# Reading a nanobody interface on a DUF1801 protein

The target is a DUF1801 domain-containing protein from a Hyphomicrobiales bacterium, and the sequence here may be just one domain of it.

Target sequence: MATGPHRWLKVAMANSDSFPLVFAELKQLFVPYVARLVVTGDNASEYALDAPASTPYPKGLFFGSVRLGKRYVSYHLMPVYLFPDLLDGITDPLRKRMQGKSCFNFTRLDAALVAELSELTDAGFVRYRQAEIV

The binder is a nanobody with three variable loops, CDR1, CDR2 and CDR3. Residues are numbered sequentially along each chain, without an antibody numbering scheme.

Starting design: QVQLVESGGGVVQAGGSLRLSCAASGSTDGIITMAWYRQAPGNVRRLVAAIFLITGSTNYEDSVRGRFTISRDNAENTVSLQMNSLKPEDTAIYYCNVERVPGGSGEIYESWGQGTQVTVSS

Folding the sequences together gives this model.
Amino acid sequence: MATGPHRWLKVAMANSDSFPLVFAELKQLFVPYVARLVVTGDNASEYALDAPASTPYPKGLFFGSVRLGKRYVSYHLMPVYLFPDLLDGITDPLRKRMQGKSCFNFTRLDAALVAELSELTDAGFVRYRQAEIV
Amino acid sequence: QVQLVESGGGVVQAGGSLRLSCAASGSTDGIITMAWYRQAPGNVRRLVAAIFLITGSTNYEDSVRGRFTISRDNAENTVSLQMNSLKPEDTAIYYCNVERVPGGSGEIYESWGQGTQVTVSS
């Protein structure tokens, strides 16, 4: 039997302990694209990918990253900055996770939001291909 | 670091025209947007016009649509603002703005010019 009202608060205050798991799961959303991108960061707190050199961007261009932060895990998806219409169809729960124009912040996993973010990532990659950035 | 140099500002009669130019130099890799903002005394800096370099798409503040045209030089990192049918309410300091996302970092770097005064007398 759970003890007292403070056990719920203690679990909530320890949500940052799950951030490495959140980071690992969000990192998996980039795995389908690794063969066509360049991994520029790969450590315990950052996984980052660029589009390779292309005619529009001879030195490449940032695609996305996952960054483990102190208050949240941040999923950065540059395609939605370049092509903001990609955001027209996202749900209000996912939109509420946004910070700025291209980052999504998480403190815990949510299967529906992760699935939606996976679809958005694919749409972003397709737009990079259509623009010949990848 | 990106350095932005504006030119073309000045004093002009209402109904007249001016052409502003902005040249970007230095670390110019990964530029995705070039834009003009303006700030009248006592007001916030507001977007006037932007051009997205990969698509060529343009966006204009409603009050300047049809009168102002943003364009870029085919060479490289130079953007211009043709301002026609100028009105006294267009009087402001005009600032060039660049956004870039070079590879590796994921950060959006924003750079501003020093501004150029446009004064439209009635």
């Amino acid at each position: 039997m759970a003890t007292g009202p403070h056990r719920w608060l203690k679990v909530a205050m320890a949500n940052s302990d799950s951030f490495p798991l959140v980071f690992a799961e969000l990192k998996q959303l980039f795995v389908p694209y690794v063969a066509r991108l360049v991994v520029t960061g790969d450590n315990a707190s950052e996984y980052a990918l660029d589009a390779p050199a292309s005619t529009p961007y001879p030195k490449g261009l940032f695609f996305g990253s996952v960054r483990l932060g102190k208050r949240y895990v941040s999923y950065h998806l540059m395609p939605v900055y370049l092509f903001p219409d990609l955001l027209d169809g996202i749900t209000d729960p996912l939109r509420k996770r946004m910070q700025g124009k291209s980052c999504f912040n998480f403190t815990r996993l949510d299967a529906a939001l992760v699935a939606e973010l996976s679809e958005l990532t694919d749409a972003g990659f397709v737009r990079y291909r259509q623009a010949e950035i990848v | 670091q990106v350095q932005l140099v504006e030119s073309g500002g000045g004093v002009v009669q209402a109904g007249g025209s001016l052409r502003l130019s902005c040249a970007a130099s230095g670390s110019t890799d990964g530029i995705i947007t070039m834009a003009w903002y303006r700030q009248a005394p006592g007001n916030v800096r507001r977007l006037v016009a932007a051009i997205f370099l990969i698509t060529g798409s343009t966006n204009y503040e409603d009050s300047v649509r049809g009168r102002f045209t943003i364009s870029r030089d085919n060479a490289e990192n130079t953007v211009s603002l043709q301002m026609n049918s100028l009105k006294p309410e267009d009087t402001a300091i005009y600032y060039c703005n660049v956004e870039r996302v070079p590879g590796g970092s994921g950060e959006i770097y924003e750079s501003w010019g020093q501004g150029t005064q446009v004064t439209v007398s009635s």

The site on the target draws on helices (M78, Y81, L82, P84, A131), strands (E46, D50, L61, F62, H76) and loops (P56, Y57, K59, G60, F83, I133). Every structure and every change in binding described here comes from computation, and none has been checked by measurement. Each variant is built on the best design so far, the current lead, and compared with it.

## The CDR1 and CDR3 loops

We begin with I31Y/G106L. Binder I31, in CDR1, makes a backbone hydrogen bond to target Y57, while G106, in CDR3, only grazes target F62, H76 and M78. What is the impact on predicted binding strength?

Prediction: Binding strength decreases sharply. The variant cannot be placed on the target with confidence, so there are no new contacts to read. Both side chains grow, and crowding at either position could be responsible.

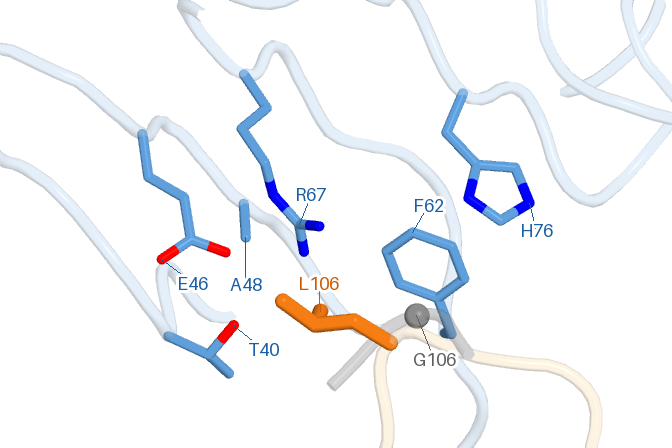
G106L among target T40, E46, A48, F62, R67 and H76, with the old side chain in gray, the new one in orange and target residues in blue. These views use one predicted model apiece and draw its polar contacts as dashes; a bond that most other predictions lack is treated as absent in the text.

Now take G106S alone, replacing the same glycine that skims target F62, H76 and M78. In which direction, if any, does predicted binding move?

Prediction: Upward, by a large margin. Binder S106 rests against target F62 and hydrogen-bonds to target R67, although binder V101 gives up its own packing on F62. A small polar side chain seems to suit this spot, where an aromatic ring lies beside a charged group. G106S enters the current lead.

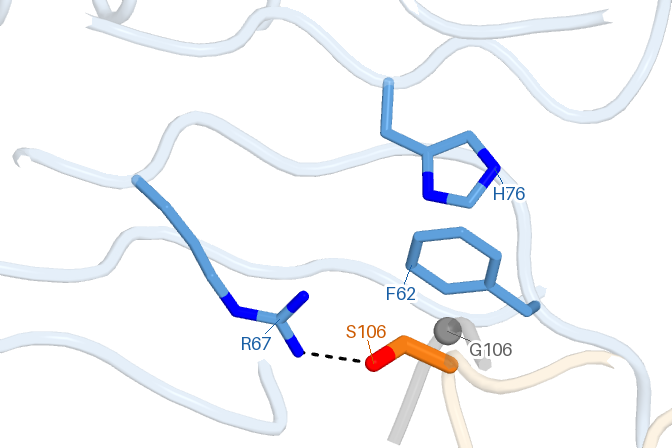
G106S with target F62, R67 and H76.

Suppose G30S were present, replacing a CDR1 glycine that just brushes target Y57. Would the nanobody be expected to become a poorer binder?

Prediction: Yes, a much poorer one. Serine makes no more of target Y57 than glycine does, but other contacts shift. Binder I32 loses target L82 and binder I54 loses Y57, while binder F52 picks up target Y81. Glycine allows backbone angles that other residues resist, so the loop may need it to hold its shape.

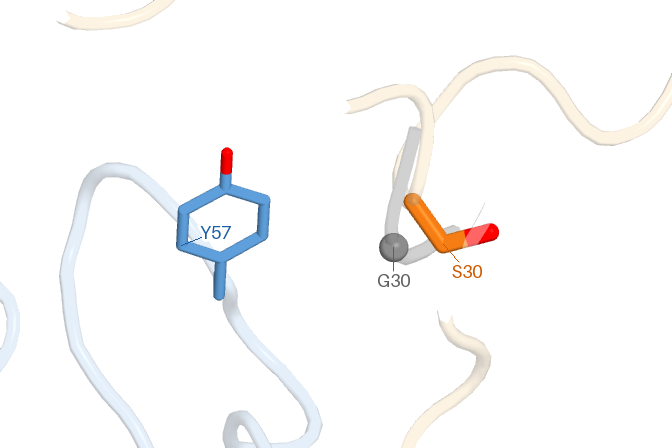
G30S beside target Y57.

Consider G30F/I31K. Binder G30 lies at the edge of target Y57, and I31 bonds to that tyrosine through its backbone. What happens to predicted binding strength?

Prediction: It falls steeply, and no reliable pose emerges. The result agrees with a need for glycine at binder position 30, though the added lysine may share the blame.

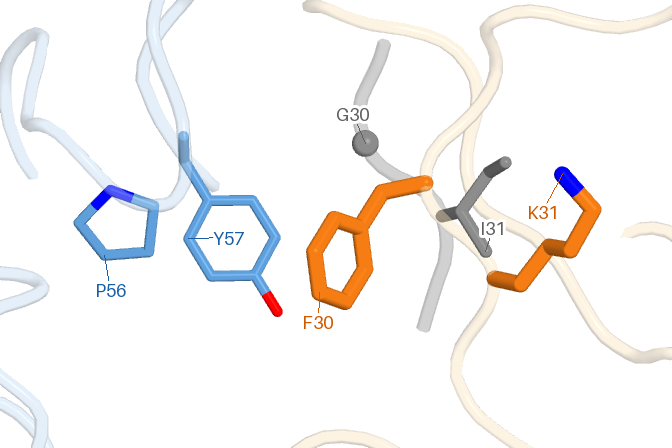
G30F/I31K near target P56 and Y57.

In T33V/G104P, binder T33 of CDR1 starts with only a glancing contact to target Y81, and G104 of CDR3 with a backbone hydrogen bond to target D50. Which way, if either, does predicted binding go?

Prediction: Downward, and far. The modelled complex is too uncertain to interpret. Proline restricts the backbone and has no amide hydrogen to offer an aspartate, which makes G104P a plausible cause, but the loss of the threonine hydroxyl could matter too.

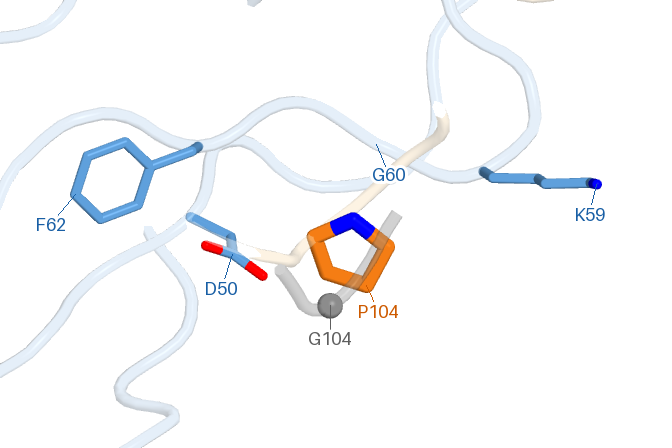
G104P with target D50, K59, G60 and F62.

Imagine D29W/E107W. Binder D29, in CDR1, lies against target K59, and E107, in CDR3, forms a salt bridge with target R67. Would we expect a poorer binder?

Prediction: Yes, a far poorer one, with no trustworthy placement on the target. Two acids near positively charged target residues give way to very large rings. Either bulk or lost charge could be at work, and the pair cannot tell us which.

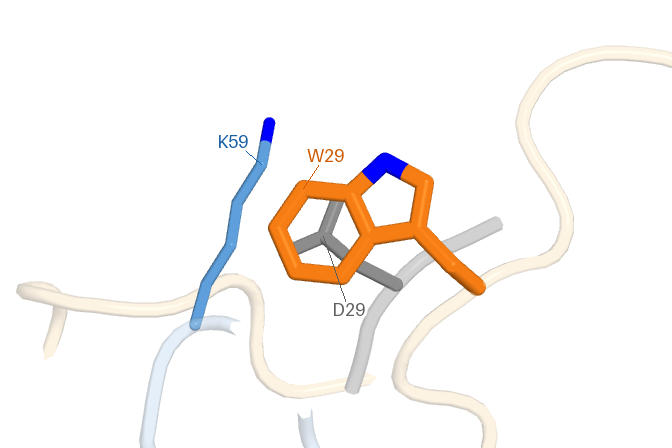
D29W beside target K59.

## CDR2 and the tip of CDR3

Next comes F52I/E107R. Binder F52, in CDR2, sits against target P84, and E107 has its salt bridge to target R67. How is predicted binding strength affected?

Prediction: Binding strength increases. Binder I52 contacts both L82 and P84 of the target, while R107 finds no lasting partner and binder I54 slips off target Y57. A branched aliphatic side chain may fit this nonpolar surface better than a flat ring, although neither substitution is tested alone. The salt bridge is evidently dispensable here, so its loss is an unlikely sole explanation for the tryptophan result. Both substitutions join the current lead.

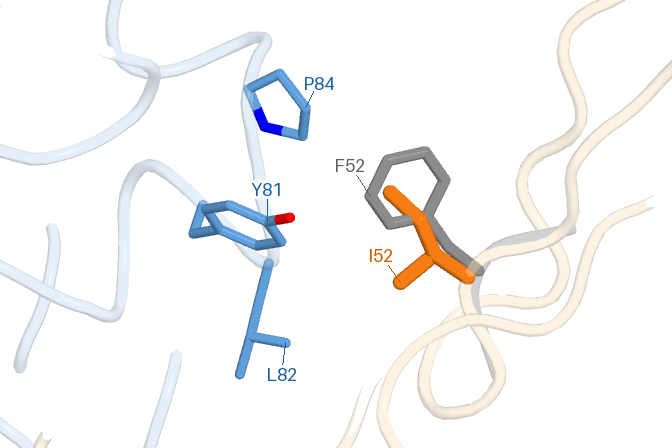
F52I with target Y81, L82 and P84.

The G103F/S105R variant alters the tip of CDR3. Binder G103 lightly touches target D50, K59 and G60, and S105 lightly touches target F62. What is the direction of any predicted change?

Prediction: Downward: binding deteriorates. Binder F103 leans on target K59 and V101 regains target F62, but R105 merely grazes target D50 and F62. Meanwhile binder I54 loses target F83, and binder E99 stops packing against target Y81. Larger side chains at the tip may unsettle the fit farther away.

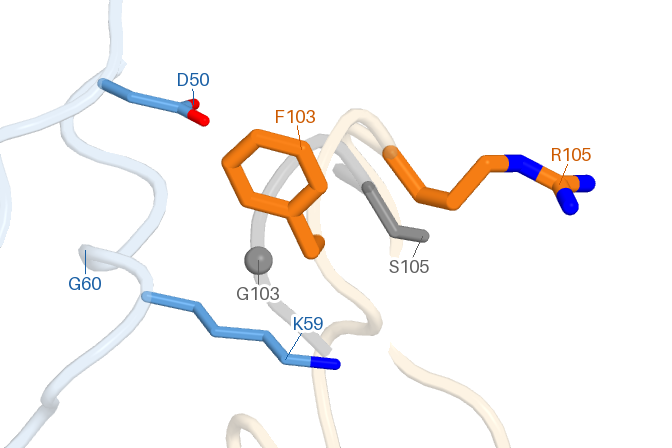
G103F/S105R near target D50, K59 and G60.

## The nonpolar patch and its rim

Suppose I32F were present. Binder I32, in CDR1, nestles among target Y57, Y81 and L82. Would the modelled nanobody become a poorer binder?

Prediction: Yes, by a wide margin, and its position on the target becomes uncertain. Phenylalanine is hydrophobic too, so the likely problem is shape: a rigid ring may not fit the space that isoleucine fills.

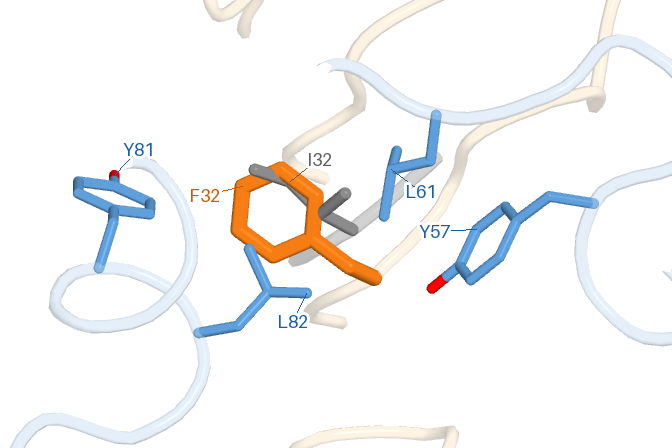
I32F among target Y57, L61, Y81 and L82.

Turn to I54E/I108V. Binder I54, in CDR2, contacts target P56, F83, A131 and I133, while I108, in CDR3, covers target M78 and Y81. What is the impact on predicted binding strength?

Prediction: Binding strength drops greatly, and no dependable pose is found. Glutamate would bring a charge into nonpolar surroundings, and valine would have less reach toward target M78 and Y81. Either or both could account for the loss.

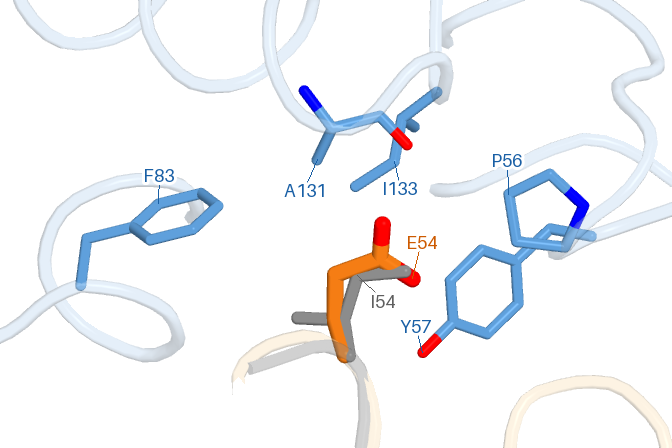
I54E, with the variant laid onto the earlier design's pose, among target P56, Y57, F83, A131 and I133.

For G103L, we return to the binder glycine that skirts target D50, K59 and G60. In which direction does predicted binding shift, if at all?

Prediction: Downward: binding weakens. Binder L103 packs against target K59, V101 against target F62, and S106 gains a backbone hydrogen bond to target H76. These added contacts do not explain the decline. Since both variants with a large residue at binder position 103 lose ground, the turn may favor glycine's flexibility or small size.

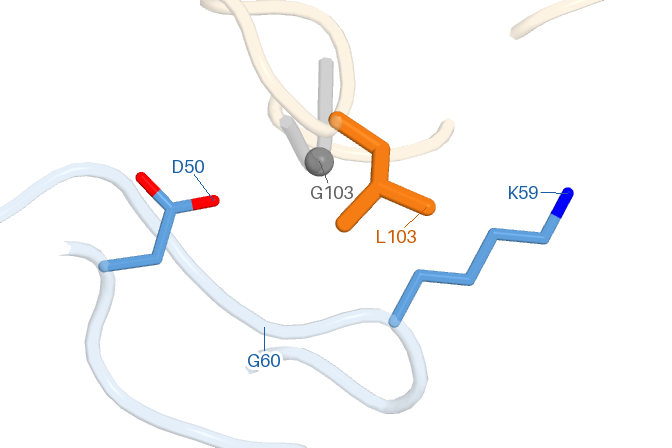
G103L with target D50, K59 and G60.

Now imagine I31M/T55S. Binder I31 has its backbone bond to target Y57, and T55, in CDR2, rests on target F83. Would this be a poorer binder in the model?

Prediction: No, a better one. Binder M31 preserves the bond to target Y57, while S55 stays on target F83 and adds a hydrogen bond to the backbone of target L82. Dropping threonine's methyl group may let the hydroxyl settle into place, though a contribution from methionine cannot be excluded. The current lead takes on both substitutions.

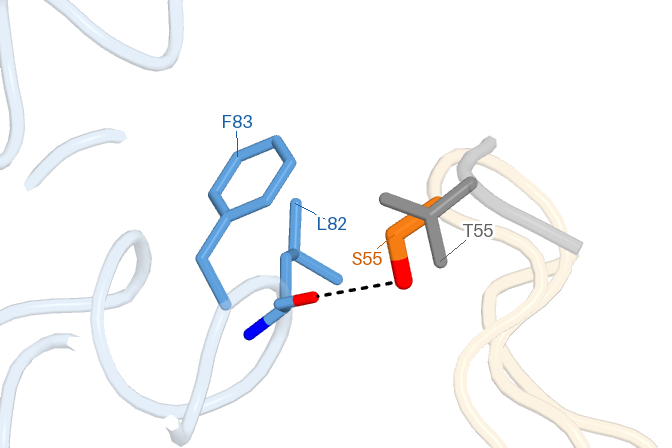
T55S with target L82 and F83.

Try I32F on this updated lead, where binder I32 still contacts target Y57, Y81 and L82. What does it do to predicted binding strength?

Prediction: Binding strength again decreases sharply. This time there is a pose to inspect, in which binder F32 keeps target Y81 and L82 but loses Y57. Two large losses from the same single substitution suggest that the ring fits poorly between these neighbors.

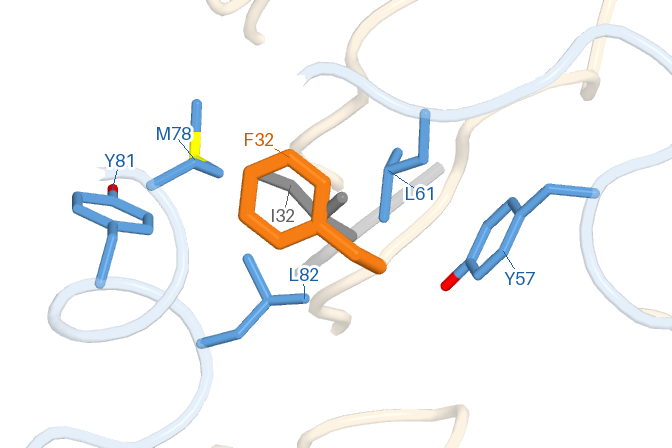
I32F with target Y57, L61, M78, Y81 and L82.

## The surface from F62 to Y81 on the target

S106G restores the original glycine. In the current lead, binder S106 lies against target F62 but has no steady bond to target R67. Which way, if either, does predicted binding move?

Prediction: Downward: binding deteriorates. Binder G106 only skims target F62 and H76, and binder I32 loses target Y57, although V101 gains target L61. Serine thus appears useful even without the R67 bond, perhaps through its contact with F62 or by steadying the loop.

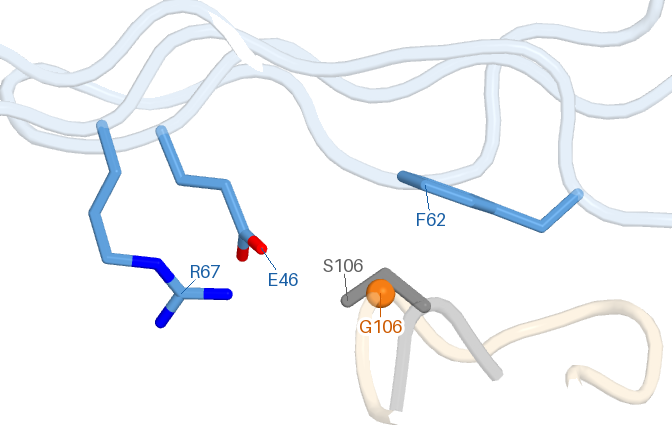
S106G near target E46, F62 and R67.

Suppose I32S/I108M were present. Binder I32 spans target Y57, Y81 and L82, and I108 spans target M78 and Y81. Would predicted binding be poorer?

Prediction: Yes, much poorer. Each new side chain retains only target Y81, and binder E99 no longer packs against that ring. New hydrogen bonds, from binder T33 to target Y81 and binder S106 to target R67, apparently cannot repay the lost nonpolar contact. How the cost divides between the substitutions is unknown.

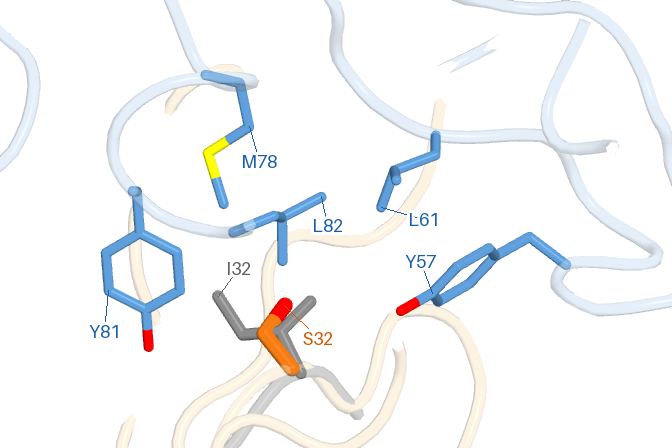
I32S with target Y57, L61, M78, Y81 and L82.

S106F/I108F puts two rings into CDR3, where binder S106 touches target F62 and I108 touches target M78 and Y81. How does predicted binding strength respond?

Prediction: It decreases. Binder F106 contacts target F62 and R67, F108 keeps target M78 and Y81, and binder I32 also reaches M78. However, binder E99 again loses its packing on target Y81. The added bulk may disturb the loop's seating, though the contacts do not single out either ring.

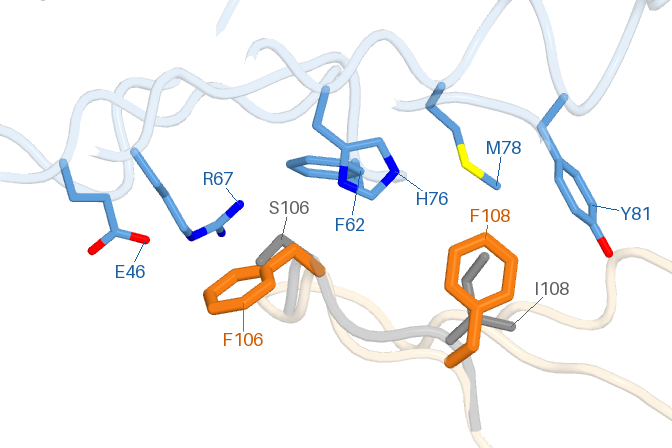
S106F/I108F among target E46, F62, R67, H76, M78 and Y81.

Consider V101I. Binder V101, in CDR3, now makes only faint contact with target L61, F62 and M78. What is the direction of any predicted change?

Prediction: No directional change. Binder I101 settles against target M78, so there seems to be room for the extra carbon but little reward for it. The current lead keeps valine.

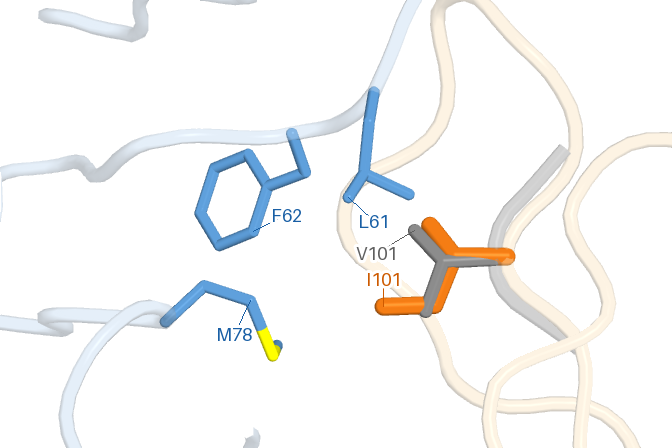
V101I with target L61, F62 and M78.

Imagine I32T/V101G. Binder I32 is seated among target Y57, Y81 and L82, while V101 brushes target L61, F62 and M78. Would we expect a poorer binder?

Prediction: Yes, a poorer one. Binder T32 contacts target M78, Y81 and L82 and hydrogen-bonds to Y81, but misses Y57. Binder G101 pairs backbone to backbone with target F62, and binder T33 and S106 bond to target Y81 and E46, respectively. Against this, binder S55 loses its packing on target F83, and binder E99 its packing on Y81. Polar bonds again seem a poor exchange for nonpolar fit, with either substitution a possible cause.

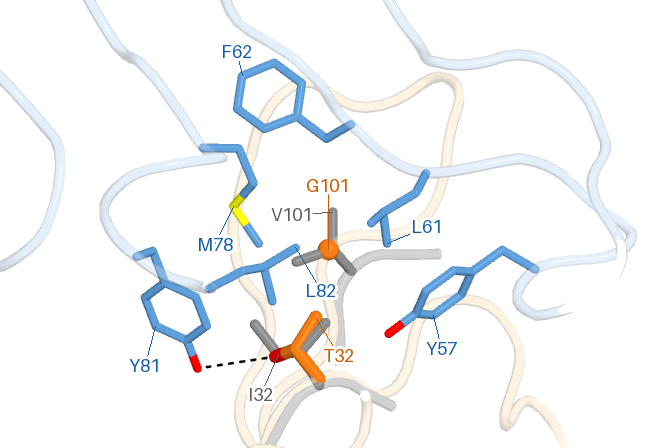
I32T/V101G among target Y57, L61, F62, M78, Y81 and L82.

## What this target wants

The best design overall carries I31M/F52I/T55S/G106S/E107R. It has a confidently modelled interface and is predicted to bind far better than the starting nanobody.

Final design: QVQLVESGGGVVQAGGSLRLSCAASGSTDGMITMAWYRQAPGNVRRLVAAIILISGSTNYEDSVRGRFTISRDNAENTVSLQMNSLKPEDTAIYYCNVERVPGGSSRIYESWGQGTQVTVSS

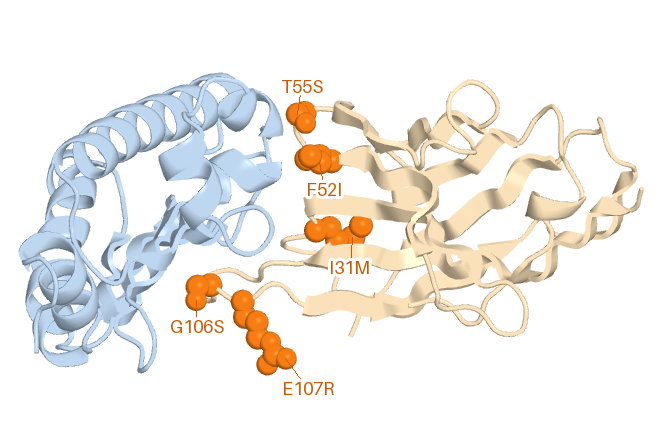
The whole final complex, with the target in pale blue, the binder in pale orange and the side chains that differ from the start as orange spheres.

The predictions favor branched aliphatic side chains on the target's nonpolar patch. Binder I32 bridges target Y57, Y81 and L82, and I108 covers target M78 and Y81. In CDR2, I52 meets target L82 and P84, while I54 meets target P56, L82, F83 and A131. The evidence is most direct at position 32, since the other three change only in pairs.

At the rim, the predictions favor small polar residues: binder S106 against target F62, and S55 against target F83 with a bond to the L82 backbone. The best design also keeps binder E99 bonded to and packed against target Y81, D29 beside target K59, and backbone bonds from binder M31 to target Y57 and binder G104 to target D50. Binder position 101 accepts valine or isoleucine, and position 107 need not form a salt bridge.

The predictions argue against replacing binder G30 or G103 and against phenylalanine at position 32. With less certainty, they also disfavor a polar residue at 32, a charge at 54, proline at 104 and bulk at 106. Several variants add contacts and still lose predicted affinity, so the safer changes are those that preserve loop shape and the close fit around target Y57, Y81 and L82.